# Designing a minibinder against a Mammaliicoccus mobilization protein

A tyrosine sits amid a helical stretch of the target, a mobilization protein from Mammaliicoccus, offering a binder both an aromatic ring to lean on and a hydroxyl for hydrogen bonding. Around it, nonpolar side chains are interspersed with polar and charged ones. All structures and binding outcomes described here come from computation rather than measurement.

Target sequence: MTRSDQKAITFKITTKEYEKIKQIAKSCHMSPTEFSRHQALGNQITPTVLEVTDSENHVSSHRYNLLEKAYAKQKAKNLKITKDYQKAIENIHKDYEKVSIINQLIPYIQIDGTIDNEALKNDKDLLTALSQLDY

Starting binder, 79 residues: DNIEEVRELADYVEKLFESGDPDSEEKLWRGLIRLIRDIVSEIQELEEKGDPDNVEEFKELREALKIAIKILKELIDDN

Folding the sequences together gives this model.
Amino acid sequence: MTRSDQKAITFKITTKEYEKIKQIAKSCHMSPTEFSRHQALGNQITPTVLEVTDSENHVSSHRYNLLEKAYAKQKAKNLKITKDYQKAIENIHKDYEKVSIINQLIPYIQIDGTIDNEALKNDKDLLTALSQLDY
Amino acid sequence: DNIEEVRELADYVEKLFESGDPDSEEKLWRGLIRLIRDIVSEIQELEEKGDPDNVEEFKELREALKIAIKILKELIDDN
């Protein structure tokens, strides 16, 4: 008999999906149905249980464990962002020597914006350096 | 904002290069040198800010620099 303020949601999942949900729910001290409900509502659930001995602290330890998992995820994401940024800086610094060589073209740019090809052709060291630029 | 200006200039330079029009070579040299200087200036500005969220902007600017250098080398080989 359905209560007036409750509705049922039914869905089918594979046996592998069920066993996975069952394991995660067990680690959170929830039934598979209760765990699925929290996930569908967007509630944060931490699978790891803190070692706390009374019933109120047991529930608080569960929520605390969820928070620890979320924090560790965010910390790892921030570390990856920082590492990616440092790598990007290292790559850019390798490119600065290339730009220094390209800037040596500036004296060959004439007032009207054209290149003084006759003068440039005589600068063999610059032409060699430009030809050796790597991508 | 400044990155968008770099992108527009890069598109202009690339289109000039792809056209292969010898009459546009002066514009191509001028545009190319300006583009390279603008890319480096923007990179330096982002580096001074030190904001790790700028990684995608660094990648975009570095790709634009690679294209500009490729075009530059081809212009030098043609001369």

That tyrosine is the target's Tyr96. The binder meets it with helix 2, while helix 3 runs alongside, from the target's Tyr85 toward Leu130. Every target residue discussed is numbered above 80, so lower numbers always belong to the binder. Each mutant is made from, and compared with, the best design so far, called the reference.

## 1. I43G

The replacement I43G, in binder helix 2, ranks far better than the starting design. Ile43 rests against the target's Ile92 and Tyr96, whereas glycine only grazes Tyr96, and the binder's Glu47 loses its hydrogen bond to that tyrosine.

These losses do not explain the gain, and glycine usually destabilizes a helix. One possibility is that removing a branched side chain lets the helix settle more comfortably beside the bulky ring. This mutant becomes the reference.

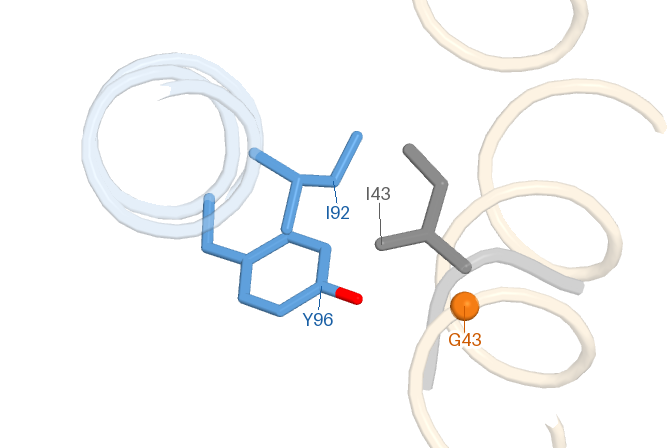
I43G beside target residues Ile92 and Tyr96, with the old side chain in gray, the new residue in orange and the target's residues in blue. Here and below, any dashes link polar atoms that lie close in one sampled model; the text counts only contacts that most of the models share.

## 2. R37Q

R37Q, also in helix 2, is predicted to be beneficial. Arg37 touches the target's Ile106 in the starting design but has no stable partner in the reference. Glutamine makes light contact with the target's Asn103 and Ile106. Elsewhere, binder Glu47 recovers its hydrogen bond to Tyr96 and Leu61 meets Ile92, while Ile69 leaves Ile102.

A shorter, uncharged side chain may suit this partly polar, partly nonpolar patch better than an unpaired charge does. R37Q is carried forward with I43G.

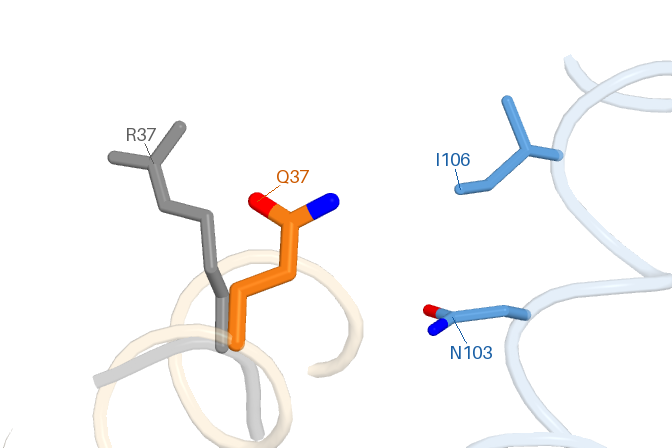
R37Q with the target's Asn103 and Ile106.

## 3. W29M, D51I, R62L and N79S

Together, W29M, D51I, R62L and N79S rank far worse. In the reference, Trp29 of helix 2 lies against the target's Ile115, while the loop residues Asp51 and Asn79 respectively brush Tyr85 and hydrogen-bond to Asn117. Arg62, in helix 3, forms a salt bridge with the target's Asp95 and a hydrogen bond to Tyr135.

The mutant cannot be placed reliably on the target, so its contacts are unknown. Leucine cannot reproduce the polar interactions of Arg62, making it a plausible culprit, but any of the replacements could contribute. None is kept.

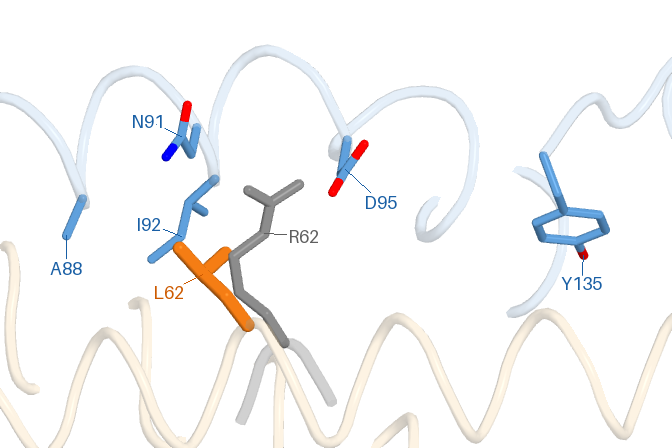
R62L with the target's Ala88, Asn91, Ile92, Asp95 and Tyr135.

## 4. N54F

N54F, in the binder loop leading into helix 3, is predicted to be strongly deleterious. Asn54 has no lasting contact with the target, but phenylalanine reaches Ile89 and Ile92. Meanwhile, binder Phe58 loses Tyr85 and Ala88, and Glu47 loses its hydrogen bond to Tyr96, although Ile69 and Lys70 gain packing farther along helix 3.

The new ring may compete for the surface that Phe58 occupies and shift the binder. An added hydrophobic contact has to be weighed against whatever it displaces. The reference stands.

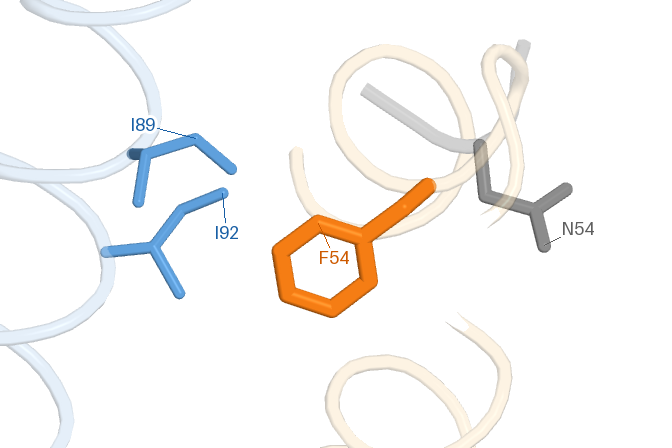
N54F with the target's Ile89 and Ile92, the old binder superimposed on the new pose.

## 5. I33F

With I33F in helix 2, the design ranks about the same. Isoleucine contacts the target's Ile106 and Ile109, while phenylalanine contacts Ile102, Leu105 and Ile109. The hydrogen bonds from binder Arg30 to the Ile111 backbone and from Glu47 to Tyr96 disappear, as does the packing of Leu61 against Ile92.

This nonpolar patch seems to accept either side chain, with the ring's new contacts perhaps offsetting the losses elsewhere. Ile33 stays.

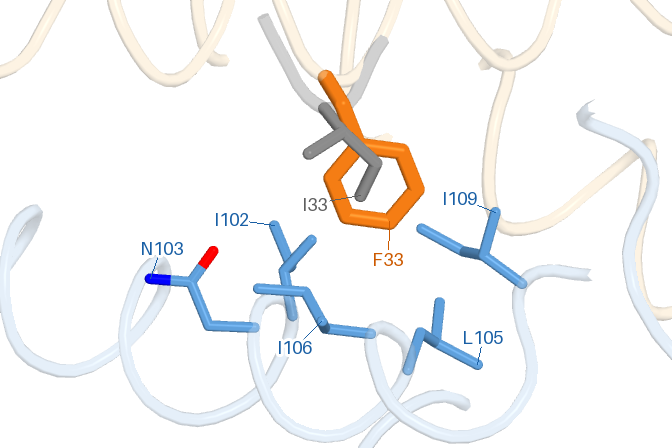
I33F among the target's Ile102, Asn103, Leu105, Ile106 and Ile109.

## 6. V40A

The helix 2 replacement V40A is predicted to be neutral. Alanine, though smaller, still touches the target's Tyr96 and Val99, which may be why little changes. Binder Gln37 gains a hydrogen bond to Asn103 and Gln44 settles against Tyr96, while Leu65 loses Val99 and Asn79 loses its hydrogen bond to Asn117. The reference keeps valine.

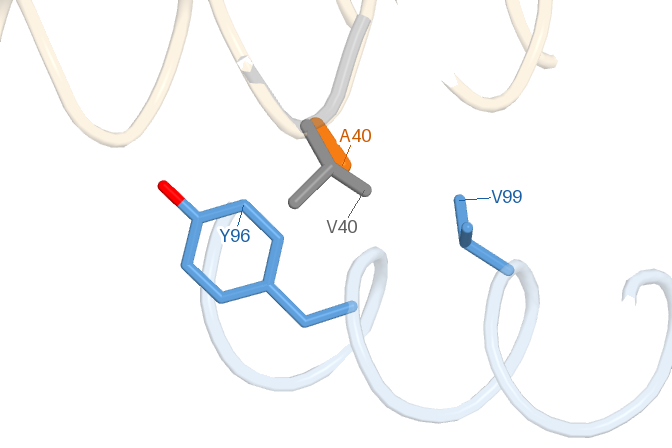
V40A next to the target's Tyr96 and Val99.

## 7. E26A, I36A, Q44R and K70R

The mutant combining E26A, I36A and Q44R in helix 2 with K70R in helix 3 ranks better. Glu26 lies against the target's Asp112 and Gly113, whereas alanine touches only Gly113. Ala36 retains the isoleucine's partners, Val99 and Ile102. Arg44 preserves the hydrogen bond between its own backbone and the target's Tyr96 and adds packing against that residue. Neither lysine nor arginine at position 70 engages the target consistently.

Elsewhere, binder Ile33 reaches Ile102, Gln37 hydrogen-bonds to Asn103, and Ile69 meets Leu133. Removing a negative charge near Asp112 could help, as could laying a long side chain along Tyr96, but this mutant cannot separate the effects. All four replacements enter the reference.

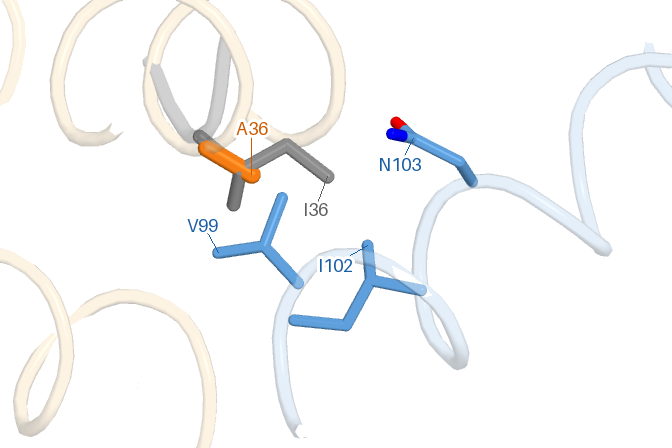
I36A with the target's Val99, Ile102 and Asn103.

## 8. V40A

Made in the updated reference, V40A again leaves the ranking essentially unchanged. Both valine and alanine contact the target's Tyr96 and Val99, and binder Ile33 picks up Leu105. Agreement across two backgrounds suggests that valine's extra methyl groups add little here. The replacement is not adopted.

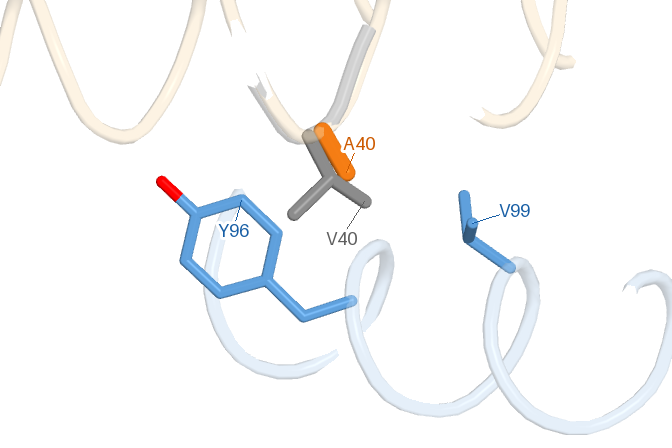
V40A and the neighboring target residues Tyr96 and Val99.

## 9. E25L

E25L, early in helix 2, ranks far worse. Glu25 only skims the target's Gly113 and Ile115, whereas leucine presses against Gly113. Binder Pro22 now meets Asp112, and Trp29 contacts Ile109 and hydrogen-bonds to the Gly113 backbone. In exchange, binder Ala26 loses Gly113, Ile33 loses Ile109, and Ala36 loses Ile102.

Leucine may draw this end of the helix into a different fit with the target's loop, at the expense of packing farther along. Glu25 is retained.

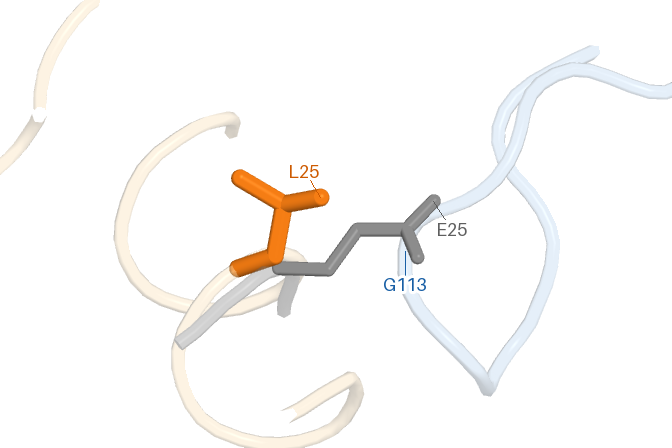
E25L beside the target's Gly113, with the old binder overlaid on the new pose.

## 10. S19T

S19T, in helix 1, is predicted to have no appreciable effect. Neither serine nor threonine holds a contact with the target, and a conservative change away from the interface would be expected to matter little. The reference is unchanged.

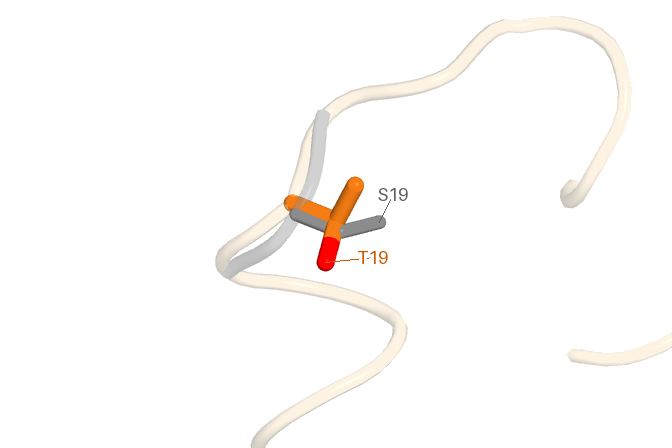
S19T, with no target residue near enough to be drawn.

## 11. N54F

The loop replacement N54F, applied to the current reference, is predicted to be neutral. This time phenylalanine, like asparagine, finds no stable place on the target.

In mutant 4, the same ring enters the interface and the design ranks far worse. The two backgrounds differ only by the replacements of mutant 7, though the contacts do not show how these alter the ring's behavior. A result from one background need not transfer to another. Asn54 stays.

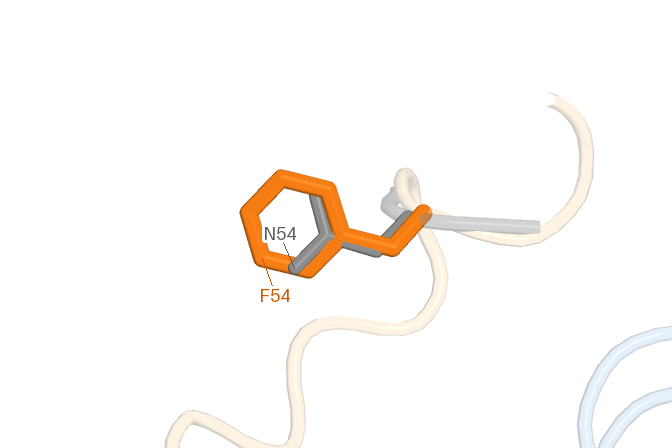
N54F, with no target residue within drawing distance.

## 12. A26L, R44A, P52E and L65A

The combination of A26L, R44A, P52E and L65A is predicted to be strongly deleterious. In helix 2, Leu26 adds the target's Ile111 to the Gly113 contact, while Ala44 keeps its backbone hydrogen bond but no longer packs against Tyr96. In the loop, Glu52 stays against Tyr85 and gains a hydrogen bond to the target's Thr82. In helix 3, Leu65 spans Asp95, Lys98, Val99 and Tyr135, of which alanine reaches only Asp95.

Binder Trp29 gains contacts with Leu105, Ile109 and Gly113, but Ile33 loses Ile102 and Ile109, and Glu47 loses its hydrogen bond to Tyr96. Shortening positions 44 and 65 may leave the interface underfilled, although no single replacement can be blamed. All are discarded.

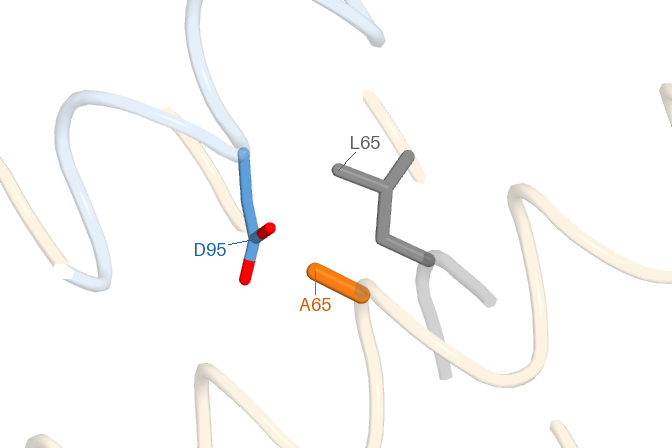
L65A with the target's Asp95, the old binder superimposed on the new pose.

## 13. E4D

E4D ranks level with the reference. This helix 1 position keeps its negative charge and has no persistent target contact in either form. The hydrogen bond from binder Gln37 to the target's Asn103 drops out, suggesting that the ranking depends little on it. Glu4 remains.

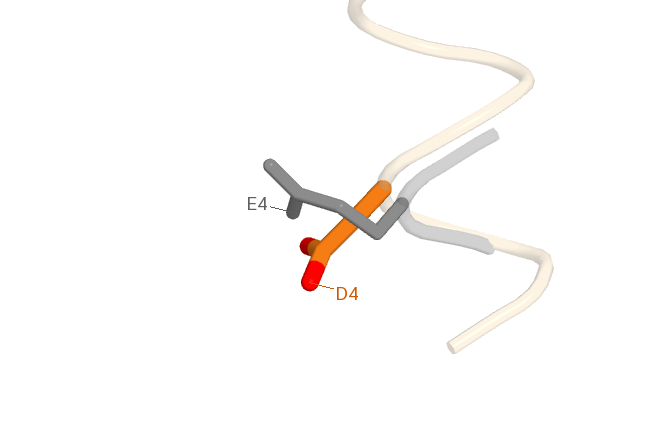
E4D, with no target residue close enough to appear.

## 14. R30V, R44I, R62E and I76K

With R30V and R44I in helix 2 and R62E and I76K in helix 3, the design ranks far worse. Val30 gives up the arginine's hydrogen bond to the backbone of the target's Ile111. Ile44 maintains the contacts with Tyr96, and Lys76 still touches Leu130, although it brings a charge to a nonpolar partner. Glu62 loses the salt bridge to Asp95 and the hydrogen bond to Tyr135. Binder Ile33, Gly43 and Leu61 also lose contacts, while Lys73 gains packing against Leu133.

Arg62 has a like-charged neighbor of its own in the target's Lys98, but glutamate turns an attraction to Asp95 into a likely repulsion. Both mutants that remove Arg62 fare badly, which hints at its importance without isolating it. The reference stands.

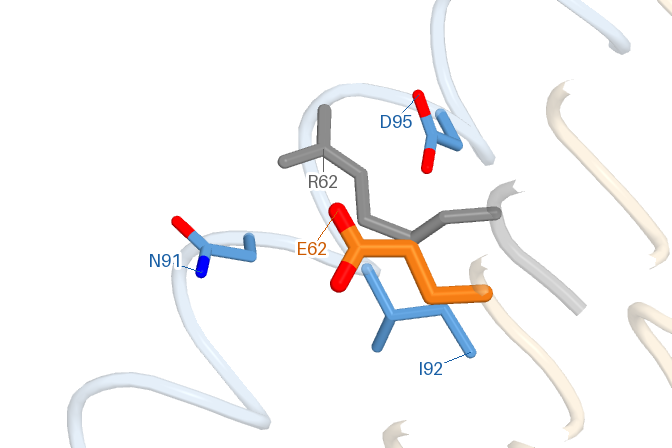
R62E with the target's Asn91, Ile92 and Asp95, the old binder overlaid on the new pose.

## 15. V40F

Enlarging a helix 2 side chain with V40F is predicted to be neutral. Phenylalanine keeps valine's contact with the target's Tyr96 but not with Val99, and binder Gln37 loses its hydrogen bond to Asn103. Since alanine is also tolerated, position 40 appears to accept nonpolar side chains of quite different sizes. Valine is kept.

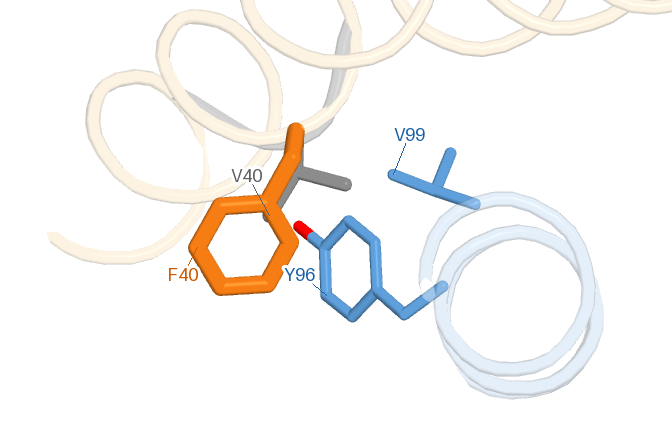
V40F beside the target's Tyr96 and Val99.

## 16. A36D, V40I, I69V and N79S

A mutant carrying A36D, V40I, I69V and N79S ranks far worse. In helix 2 of the reference, Ala36 faces the target's Val99 and Ile102, and Val40 faces Tyr96 and Val99. Ile69 in helix 3 lies against Lys98, Leu133 and Tyr135, while the terminal Asn79 only brushes Asn117 and Lys121.

No dependable arrangement of the complex emerges, so there are no new contacts to compare. Burying aspartate against nonpolar side chains is generally costly, which makes A36D the leading suspect on chemical grounds alone. None of these replacements is carried forward.

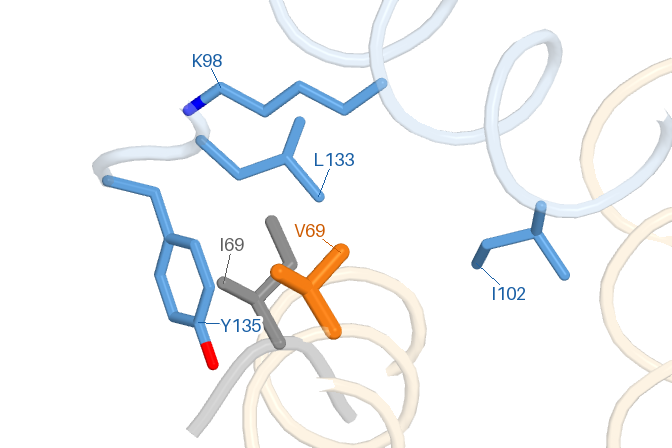
I69V with the target's Lys98, Ile102, Leu133 and Tyr135.

## 17. F58V

F58V, in helix 3, is predicted to be deleterious. The phenylalanine ring covers the target's Tyr85, Ala88, Ile89 and Ile92, whereas valine reaches only Ala88 and Ile92. Binder Gly43 and Glu47 lose their hydrogen bonds to Tyr96, and the packing of Arg62 shifts from Asp95 to Ile92.

Valine is hydrophobic too, so the likely problem is that it is too small for this broad patch. Phe58 stays.

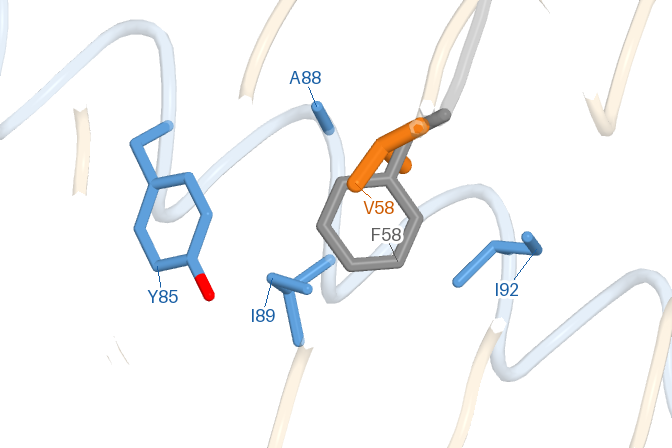
F58V against the target's Tyr85, Ala88, Ile89 and Ile92.

## 18. A36I

A36I, which restores the starting residue in helix 2, ranks about the same as the reference. Either side chain contacts the target's Val99 and Ile102, although with isoleucine, binder Ile33 loses Ile102 and Gln37 loses its hydrogen bond to Asn103.

This reversal suggests that I36A is not needed for the gain in mutant 7, leaving the credit unresolved among the other three replacements. The reference keeps Ala36.

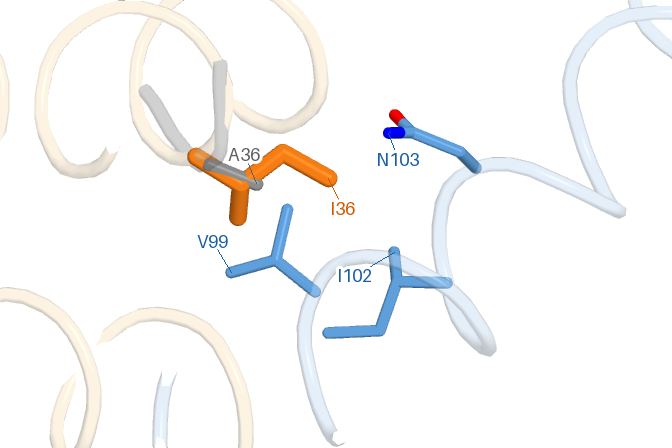
A36I with the target's Val99, Ile102 and Asn103.

## The final design

The best design overall is mutant 7, which carries E26A, I36A, R37Q, I43G, Q44R and K70R. It ranks far better than the starting design, and its interface is predicted with confidence.

Final sequence: DNIEEVRELADYVEKLFESGDPDSEAKLWRGLIRLAQDIVSEGRELEEKGDPDNVEEFKELREALKIAIRILKELIDDN

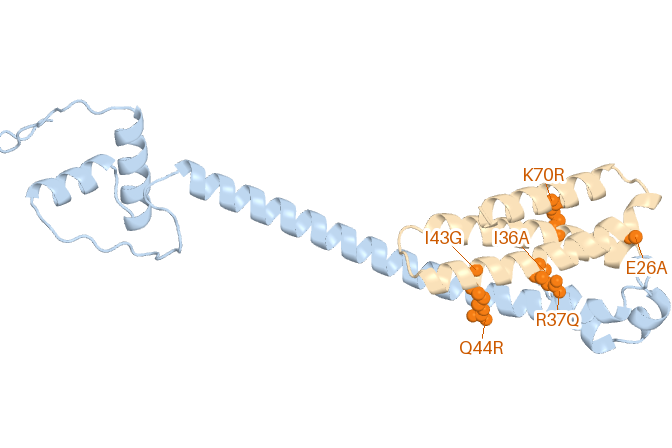
The whole final complex, with the target in pale blue, the binder in pale orange and the side chains that differ from the start as orange spheres.

## What this target wants from a binder

The predictions favor two helices covering the target's nonpolar surface while leaving room around Tyr96. The clearest single-replacement evidence supports glycine over isoleucine at binder position 43, glutamine over arginine at 37, and a large ring over valine at 58. Nonpolar side chains of varied size serve at 33, 36 and 40. Binder Leu65, Ile69, Leu72 and Ile76 extend the modelled packing along helix 3, though none is tested alone.

The favored design also has polar anchors, whose individual worth is less certain. Binder Arg62 pairs with the target's Asp95, Glu47 hydrogen-bonds to His93 and Tyr96, and Arg30 reaches the Ile111 backbone, while Arg44 lies along Tyr96.

The predictions argue against shrinking Phe58, placing leucine at 25, or adding a ring at 54 if it can intrude on the Phe58 patch. More tentatively, because the evidence comes from combined replacements, they disfavor a negative charge at 36 or 62, the loss of Arg62, and trimming positions 44 and 65 to alanine.